# A nanobody on a DUF930 domain: which side chains suit this surface?

What does the binder have to cover here? The target is a DUF930 domain-containing protein from Hyphomicrobiales, and the site is mostly helix, flanked by a strand and loops, with greasy patches set among charged side chains. The binder is a nanobody. Every structure and every binding effect described here is computed; none has been measured.

Target sequence: MVRTAVASIIAALILFSGPASASDKLQKHLEDILKRMDPATRLEQVCDAEAMKRINRDNRELRIDRSVVSAITEPRVKGDTLSGSGAAFRSRGKWYQYSFTCKATPDRLRVISFEYKVGHEIPEAQWSQHGLYQ

Starting nanobody: QVQLVESGGGLVQAGGSLRLSCAASGYDRRYRFMGWFRQAPGKEREGVAAMSSNGLSTLYADSVKGRFTISRDKGKNTVYLQMDSLKPEDTATYYCAAWVNFFFEGNADQWGQGTQVTVSS

Computed backbone of the complex, before any changes:
Amino acid sequence: MVRTAVASIIAALILFSGPASASDKLQKHLEDILKRMDPATRLEQVCDAEAMKRINRDNRELRIDRSVVSAITEPRVKGDTLSGSGAAFRSRGKWYQYSFTCKATPDRLRVISFEYKVGHEIPEAQWSQHGLYQ
Amino acid sequence: QVQLVESGGGLVQAGGSLRLSCAASGYDRRYRFMGWFRQAPGKEREGVAAMSSNGLSTLYADSVKGRFTISRDKGKNTVYLQMDSLKPEDTATYYCAAWVNFFFEGNADQWGQGTQVTVSS
């Protein structure tokens, strides 16, 4: 058996997500889980999820499968806004730096605005020091 | 390159308790979660419990709420899973894991080798 489907509360649903109906269940499940997180963790997690969604939407050719808002440097929090210049995403087996500004709702369950700028490819020699991998 | 080492598994009768430990070496604080997954024979791996790296959030599978407790040593990269009121259906290989994003499974960021928990009826 090669099927390594993660049956976690969230990951399994993401792995088996289908069309719009599954997307609605995923969104509700996302918010239910976020509600169980402390506000600081919630902000990072909701913003990281939005980064994946927005960058993929805008750049379908990149096929981004991973994003880490804190990869290179810790992002800064001011109010309900998370921002940083040390984020990274994985696109087709390579990592790229990006900067972003993410403003969340007061309950930090949704993102009001998300702006970003794609930066440089991160050389593979630097991946391990940032906890990045294939 | 975090390395995760589980311990504390074993054989226990239903109603008993076990405490699992997971020590992380080379831990990078960019990992936002540590926690436990389990896989029983013939079943898919499932999440059991997770704790945020700042220690302020814990999340549990519905099947273990009230019976299992995740905790950590203050200032250390060691997490524990206290398993009370164990049932035969808790029999599984338990894996420690560390990951960054709760909602995106790629390659699970890091996994331990697993420790067996067997609950006899």

Residues are numbered sequentially along each chain. On the target, I33, M37, A49 and M52 offer greasy surface, while E44, D48, D65 and E74 bring negative charge and R66 positive charge. In the starting design, CDR1 of the nanobody sends R32 to the target's E44 and E74, CDR2 sits by D38, and the aromatic run F102, F103 and F104 in CDR3 covers the greasy helices. This design is the first reference.

## D28T/R32K

What happens when two charged CDR1 residues change? In the reference, D28 only grazes the target's G131, while R32 forms salt bridges with E44 and E74 and a hydrogen bond with S70. Computed binding goes up, and the design becomes the reference. K32 keeps only the E44 salt bridge, and T28 holds nothing steadily. Binder Y27 now packs on H130 and G131, which may help make up for the lost contacts.

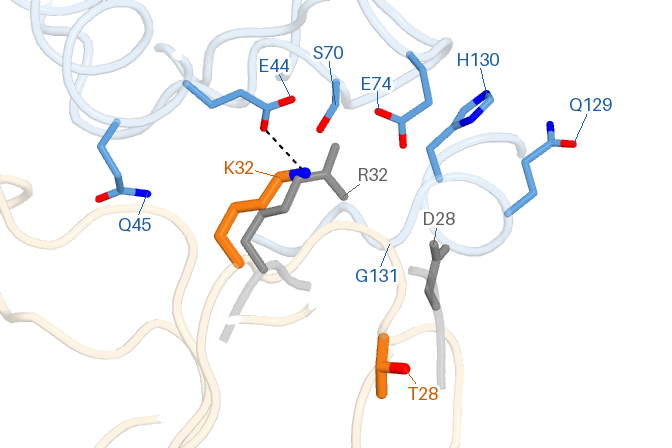
Close-up of D28T/R32K near target residues E44, S70, E74 and G131, with the old side chains gray, the new ones orange and the target's residues blue. Throughout, dashed lines are the polar contacts of just the one model drawn; the description keeps to bonds found in a majority of the models.

## L56S/E105D

Can two smaller side chains do the same jobs? L56 in CDR2 packs on the target's D38, and E105 in CDR3 makes a backbone hydrogen bond to R66. The design scores far below the reference, which stays. Yet S56 hydrogen-bonds to D38 and D105 gains a salt bridge with R66. The binder shifts and N54 loses its bond to T41, but the contacts do not really explain so large a drop.

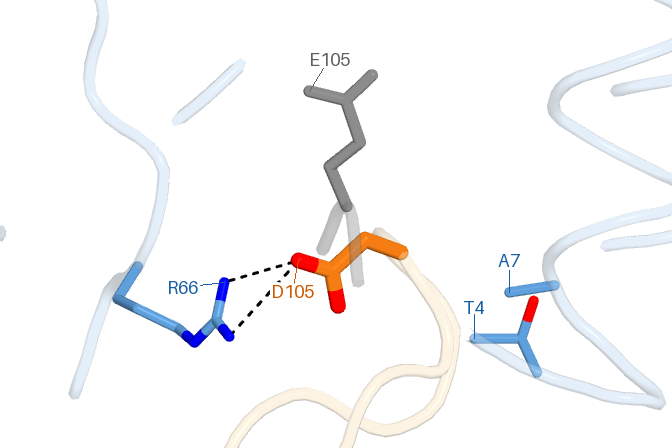
Close-up of E105D, with target residues T4, A7 and R66.

## R30K/F33Y/S57I

How much do three modest swaps matter? R30 packs on the target's V68; F33 packs on M37, T41 and Q45; S57 touches M37 and hydrogen-bonds to D38. Predicted binding is far weaker, and the reference is kept. The model gives no trustworthy placement for the new side chains, so nothing here says which mutation does the harm.

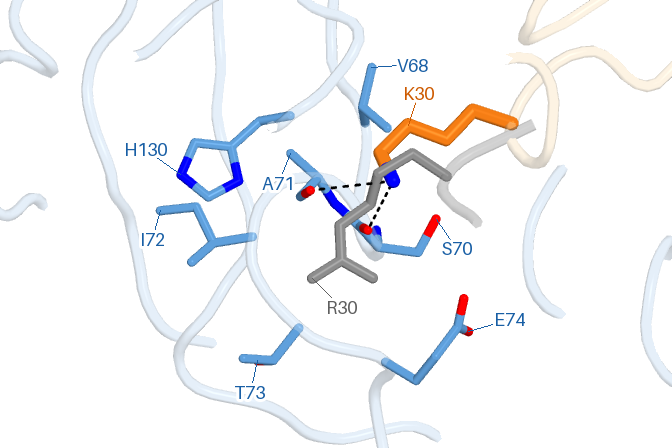
Close-up of R30K, with target residues V68, S70, E74 and H130 among those drawn.

## K32R/V100N/N107D

What if arginine returns at 32 while CDR3 becomes more polar? K32 holds the target's E44, V100 packs on V68 and makes a backbone hydrogen bond to Q45, and N107 has no steady contact. This is a better predicted binder and the new reference. R32 again reaches E44, E74 and S70, N100 keeps both of V100's contacts, and D107 sits lightly near R66. The wider reach of arginine's charge is a likely contributor, though the three mutations are not separated.

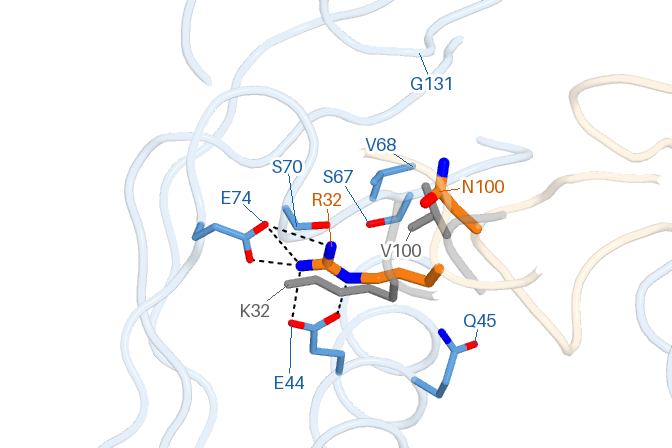
Close-up of K32R/V100N, with target residues E44, S67, V68, S70 and E74 among those drawn.

## N54T/N101Y

Can a threonine and a tyrosine replace two asparagines? N54 hydrogen-bonds to the target's D38 and T41; N101 does so to D48 and the backbone of S67. Predicted affinity is far lower, so the reference stands. T54 holds nothing steadily, and Y101 turns to R66 instead. The binder shifts, and F33 and F103 lose greasy contacts, perhaps because the bulky tyrosine does not fit where asparagine did.

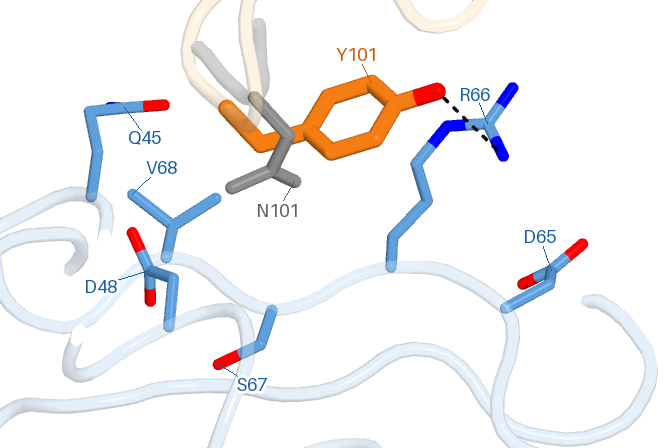
Close-up of N101Y, with target residues D48, R66, S67 and V68 among those drawn.

## A50W/S57T

Is there room for a large aromatic in CDR2? A50 touches nothing steadily, and S57 hydrogen-bonds to the side chain and backbone of the target's D38. The design scores below the reference and is not carried forward. W50 still finds no contact, while T57 keeps both bonds and adds M37. Elsewhere, R30 leaves H130 and Y60 loses its backbone bond to R36; tryptophan's bulk may be what disturbs the fit.

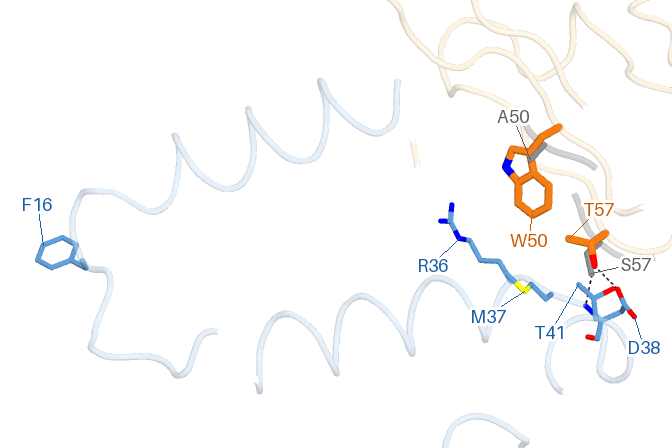
Close-up of A50W/S57T, with target residues F16, R36, M37, D38 and T41.

## F33Y/F102W/F104Y

Does it matter which aromatic is used? F33 packs on the target's M37, T41 and Q45; F102 on I33 and M37, with a backbone bond to Q45; F104 on A49 and M52. Computed binding goes down sharply, and the reference holds. Y33 gains a hydrogen bond to Q45 but loses M37, W102 loses I33, and Y104 leaves the greasy pair for V6, R66 and the backbone of D65. Added polarity probably suits the greasy spots poorly, though the trio cannot be untangled.

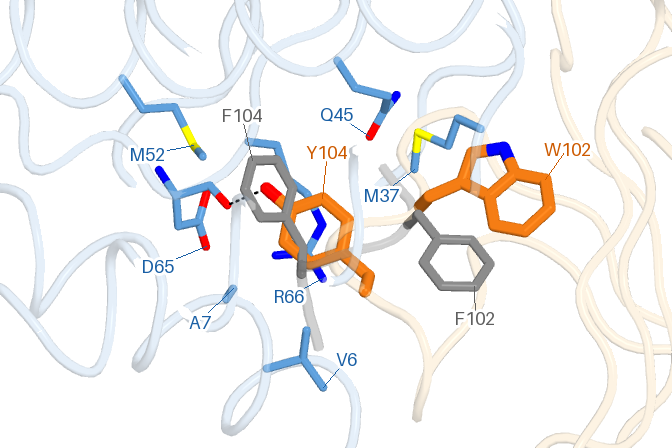
Close-up of F102W/F104Y with the old binder laid onto the new pose, showing target residues M37, M52, D65 and R66 among others.

## Y27R/R30K/D109E

What if three edge residues change but none loses the ability to be polar? Y27 packs on the target's Q129, R30 packs on H130 and hydrogen-bonds to the backbone of S70 and I72, and D109 packs on and hydrogen-bonds to Y133. Predicted binding is about level with the reference, which remains. R27 touches nothing steadily, K30 bonds to the backbone of S70 and A71, and E109 keeps only its packing. K30 and E109 preserve the original charges, which may soften the losses.

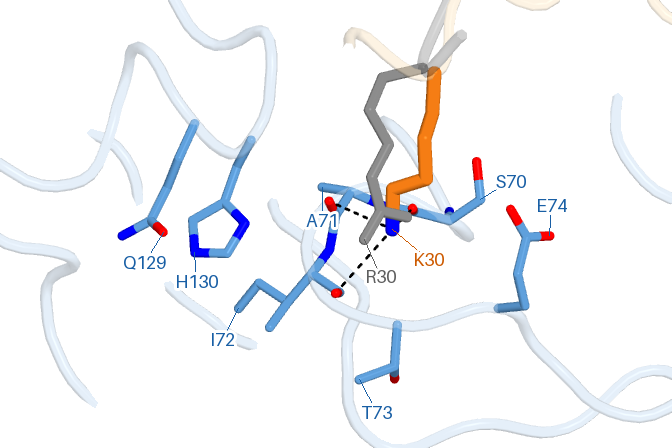
Close-up of R30K, with target residues S70, A71, I72 and H130 among those drawn.

## R32A/N101D

What is a positive charge worth at position 32? R32 bridges the target's E44 and E74 and bonds to S70; N101 bonds to D48 and the backbone of S67. The result is a poorer predicted binder, and it is set aside. A32 merely grazes Q45, and D101 places a negative charge close to D48, where like charges repel. R30 swings in to bridge E44 and E74, but apparently that is not enough.

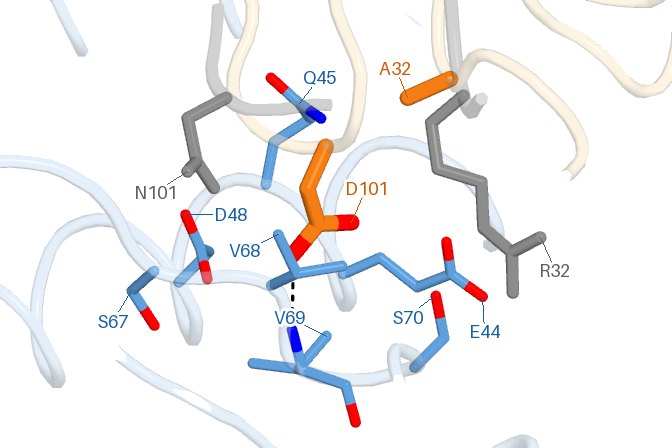
Close-up of R32A/N101D, with target residues E44, D48, S67 and S70 among those drawn.

## F33N/F103I

Can the greasy contacts survive without two of their rings? F33 packs on the target's M37, T41 and Q45, and F103 on L30, I33, L34 and M37. Predicted binding is far weaker, and the reference stays. N33 only brushes Q45, and I103 finds no steady partner. The likely reason is lost greasy packing: asparagine is polar, and isoleucine is smaller than phenylalanine.

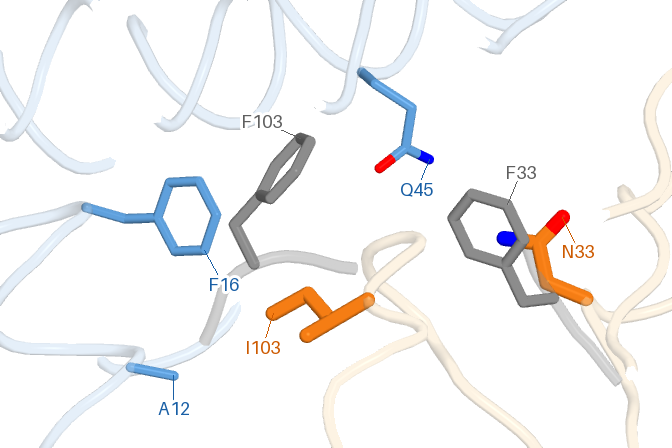
Close-up of F33N/F103I with the old binder laid onto the new pose, showing target residues A12, F16 and Q45.

## R29Y/F104L

What if one ring is added in CDR1 and another removed from CDR3? R29 has no steady contact, and F104 packs on the target's A49 and M52. The design scores above the reference and takes its place. Y29 packs on G131 and Y133, while L104 covers M52 and R66. F103 moves onto Q45, D48 and A49. An aromatic partner for Y133 is a plausible gain, but the two mutations come together and share any credit.

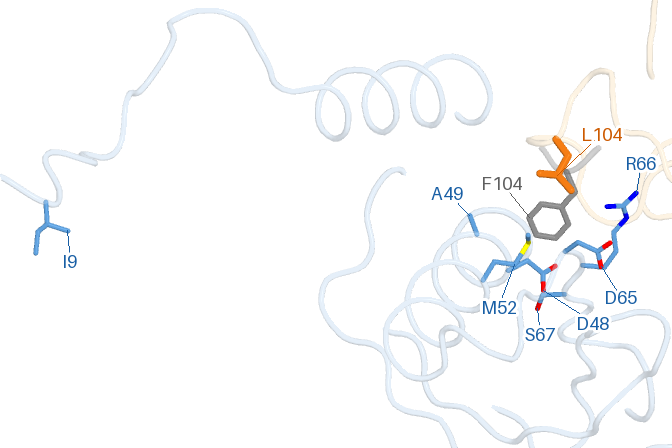
Close-up of F104L, with target residues A49, M52 and R66 among those drawn.

## S52M/N101H

Would more bulk fill the interface better? S52 only grazes the target's D38 and T41, and N101 bonds to the backbone of S67. Predicted affinity falls a long way, and the reference is unchanged. M52 of the binder does pack on M37 and T41, and H101 keeps its bond while adding D48. But F103 loses D48 and M52, and Y29 loses Y133, so the larger side chains may gain contact at their neighbors' expense.

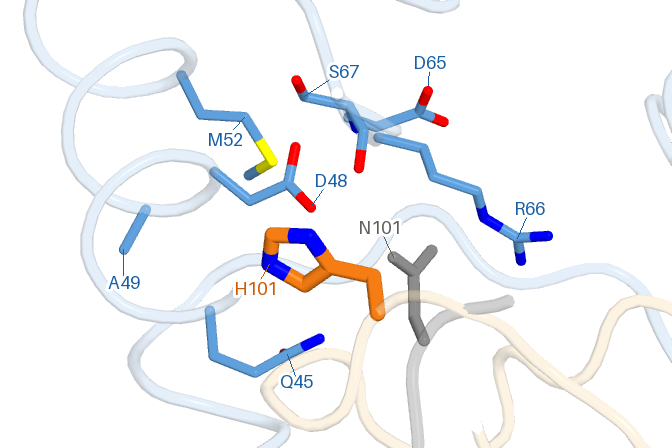
Close-up of N101H, with target residues D48, M52, R66 and S67 among those drawn.

## N54S/F102L/D107E

Do three conservative swaps stay harmless? N54 bonds to the target's D38 and T41; F102 packs on I33 and M37 with a backbone bond to Q45; D107 has a salt bridge and a backbone bond to R66. Computed binding goes down, and the mutations are dropped. S54 barely reaches D38, L102 trades I33 for Q45, and E107 loses the salt bridge. The shorter serine may simply lack the amide that N54 uses.

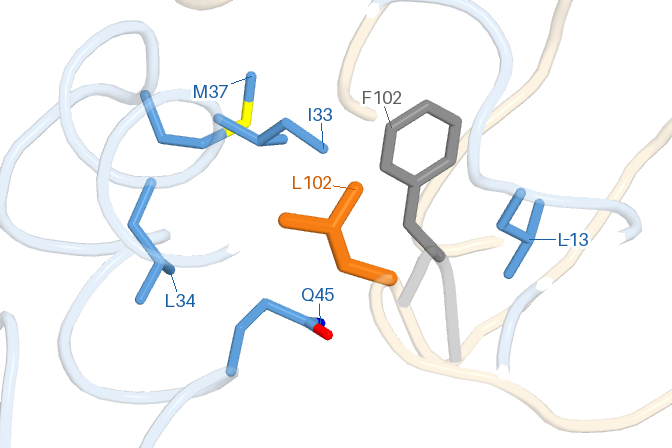
Close-up of F102L with the old binder laid onto the new pose, showing target residues I33, L34, M37 and Q45 among others.

## N54R/S57Y

Could larger side chains grip the region around D38? N54 bonds to the target's D38 and T41, and S57 to D38 and its backbone. This is a much poorer predicted binder, and the reference continues. R54 only skims E44, while Y57 packs on R36 and M37. All the listed D38 bonds of both residues are gone, which suggests that small polar groups suit this spot better than bulk.

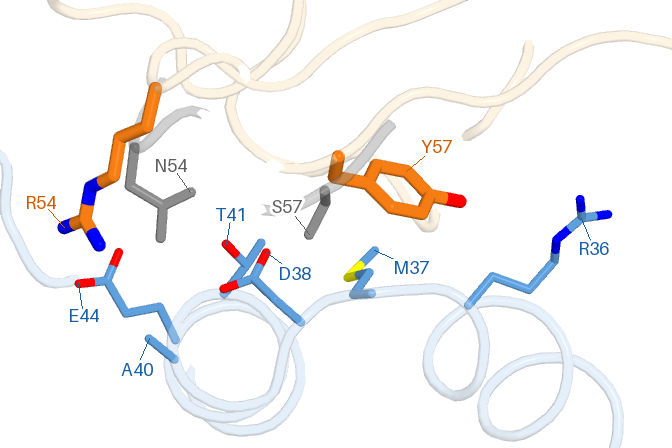
Close-up of N54R/S57Y, with target residues R36, M37, D38 and E44 among those drawn.

## Y27R/N54H/F102W

What if all three newcomers find contacts? Y27 has none that is steady, N54 bonds to the target's D38 and T41, and F102 packs on I33 and M37 with a backbone bond to Q45. Even so, predicted binding is far weaker than the reference's, and nothing is adopted. R27 reaches Q129, H54 packs on A40, T41 and E44 and bonds to E44, and W102 keeps every F102 contact. Losing the D38 bond may hurt, but the contacts explain the size of the fall only in part.

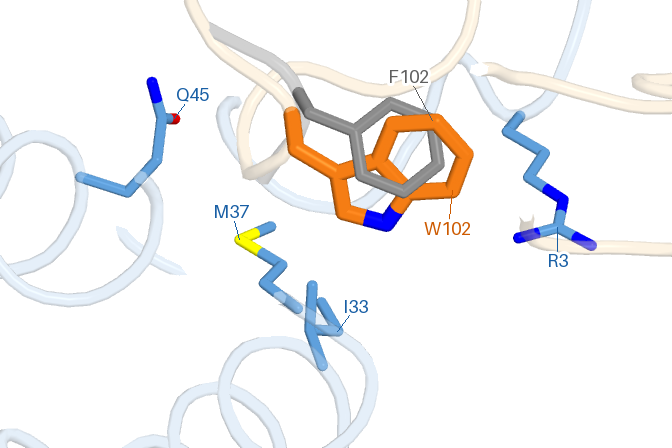
Close-up of F102W, with target residues R3, I33, M37 and Q45.

## S57N/E105N

Can asparagine stand in for both a serine and a glutamate? S57 bonds to the target's D38 and its backbone; E105 bonds to H29 and packs on H29 and I33. The design scores far below the reference, which stays. N57 keeps both bonds and adds M37, but N105 leaves H29 and I33 for A12. The missing negative charge near H29 may matter, and Y29 also lets go of Y133.

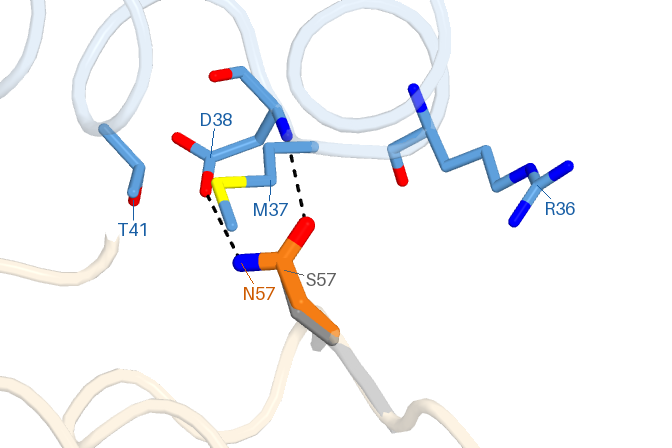
Close-up of S57N with the old binder laid onto the new pose, showing target residues R36, M37, D38 and T41.

## F33V/N100D

Is a greasy side chain at 33 enough if it has no ring? F33 packs on the target's M37, T41 and Q45; N100 packs on V68 and makes a backbone bond to Q45. Computed binding drops steeply, and the reference survives. D100 keeps its contacts and adds a bond to Y133, but V33 touches nothing steadily. Valine is probably too small to fill phenylalanine's place.

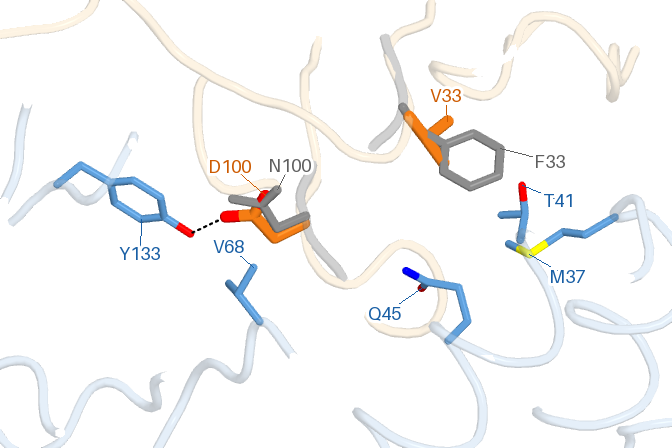
Close-up of F33V/N100D, with target residues M37, T41, Q45, V68 and Y133.

## N100H/D107E

Does a ring at 100 add anything? N100 packs on the target's V68 with a backbone bond to Q45, and D107 pairs with R66 through a salt bridge and a backbone bond. The answer is little change: predicted binding matches the reference, which is retained. H100 keeps both contacts and bonds to the backbone of G131, while E107 loses the salt bridge and Y29 loses Y133. Gains and losses may roughly cancel.

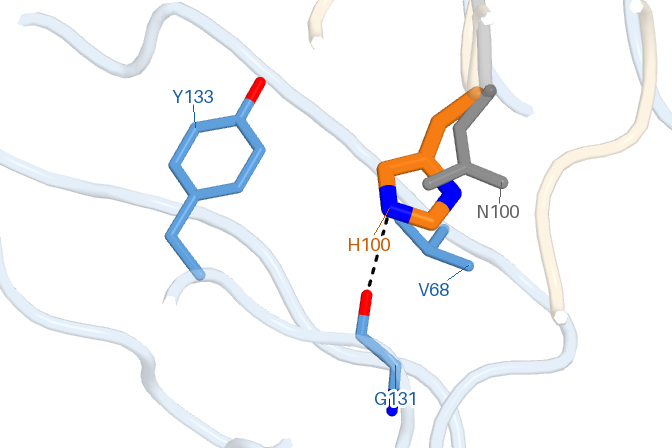
Close-up of N100H, with target residues V68, G131 and Y133.

The reference left standing is the design that took up R29Y/F104L, and it is the overall best. It differs from the start by D28T, R29Y, V100N, F104L and N107D, and its predicted binding is far stronger.

Final nanobody: QVQLVESGGGLVQAGGSLRLSCAASGYTYRYRFMGWFRQAPGKEREGVAAMSSNGLSTLYADSVKGRFTISRDKGKNTVYLQMDSLKPEDTATYYCAAWNNFFLEGDADQWGQGTQVTVSS

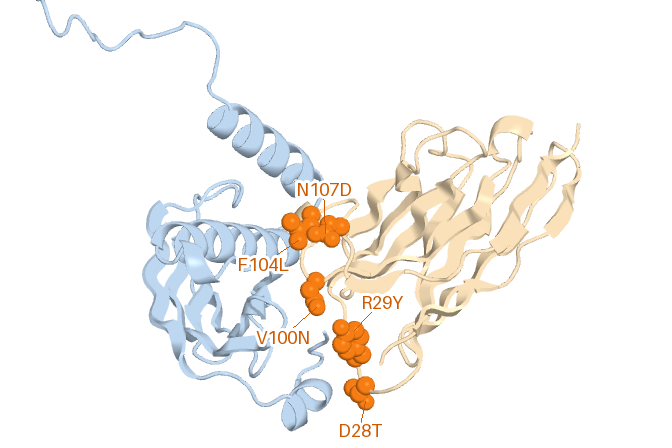
The whole final complex, with the target pale blue, the binder pale orange and the side chains that differ from the start shown as orange spheres.

## What does this target want from a binder?

The predictions favor a greasy center. F33 and F103 meet the helices around M37 and M52, and every replacement tried at either position comes with a large predicted loss. F102 also looks best left alone, since neither tryptophan nor leucine helps. Position 104 is more open: leucine appears in the best design, while tyrosine appears in a much weaker one.

Around that center, the predictions favor matched charge and small polar groups. A positive side chain at 32 faces E44 and E74; both lysine and arginine appear in improved designs, and alanine in a poorer one. N54 and S57 suit D38, and all four substitutes at each fare worse, although T57 and N57 keep the D38 bonds, so contacts alone do not settle the matter. N101 is best kept, and an acid there sits badly beside D48. E105 near H29 and D107 near R66 also look worth keeping, though glutamate at 107 is once about neutral. Asparagine serves well at 100, and Y29 offers a ring to Y133.

What should be avoided? Bulk in CDR2, polar or undersized replacements for F33, and negative charge facing the target's acids. Nearly all of these mutations were tested in company, so each lesson is a computed tendency rather than a proven rule.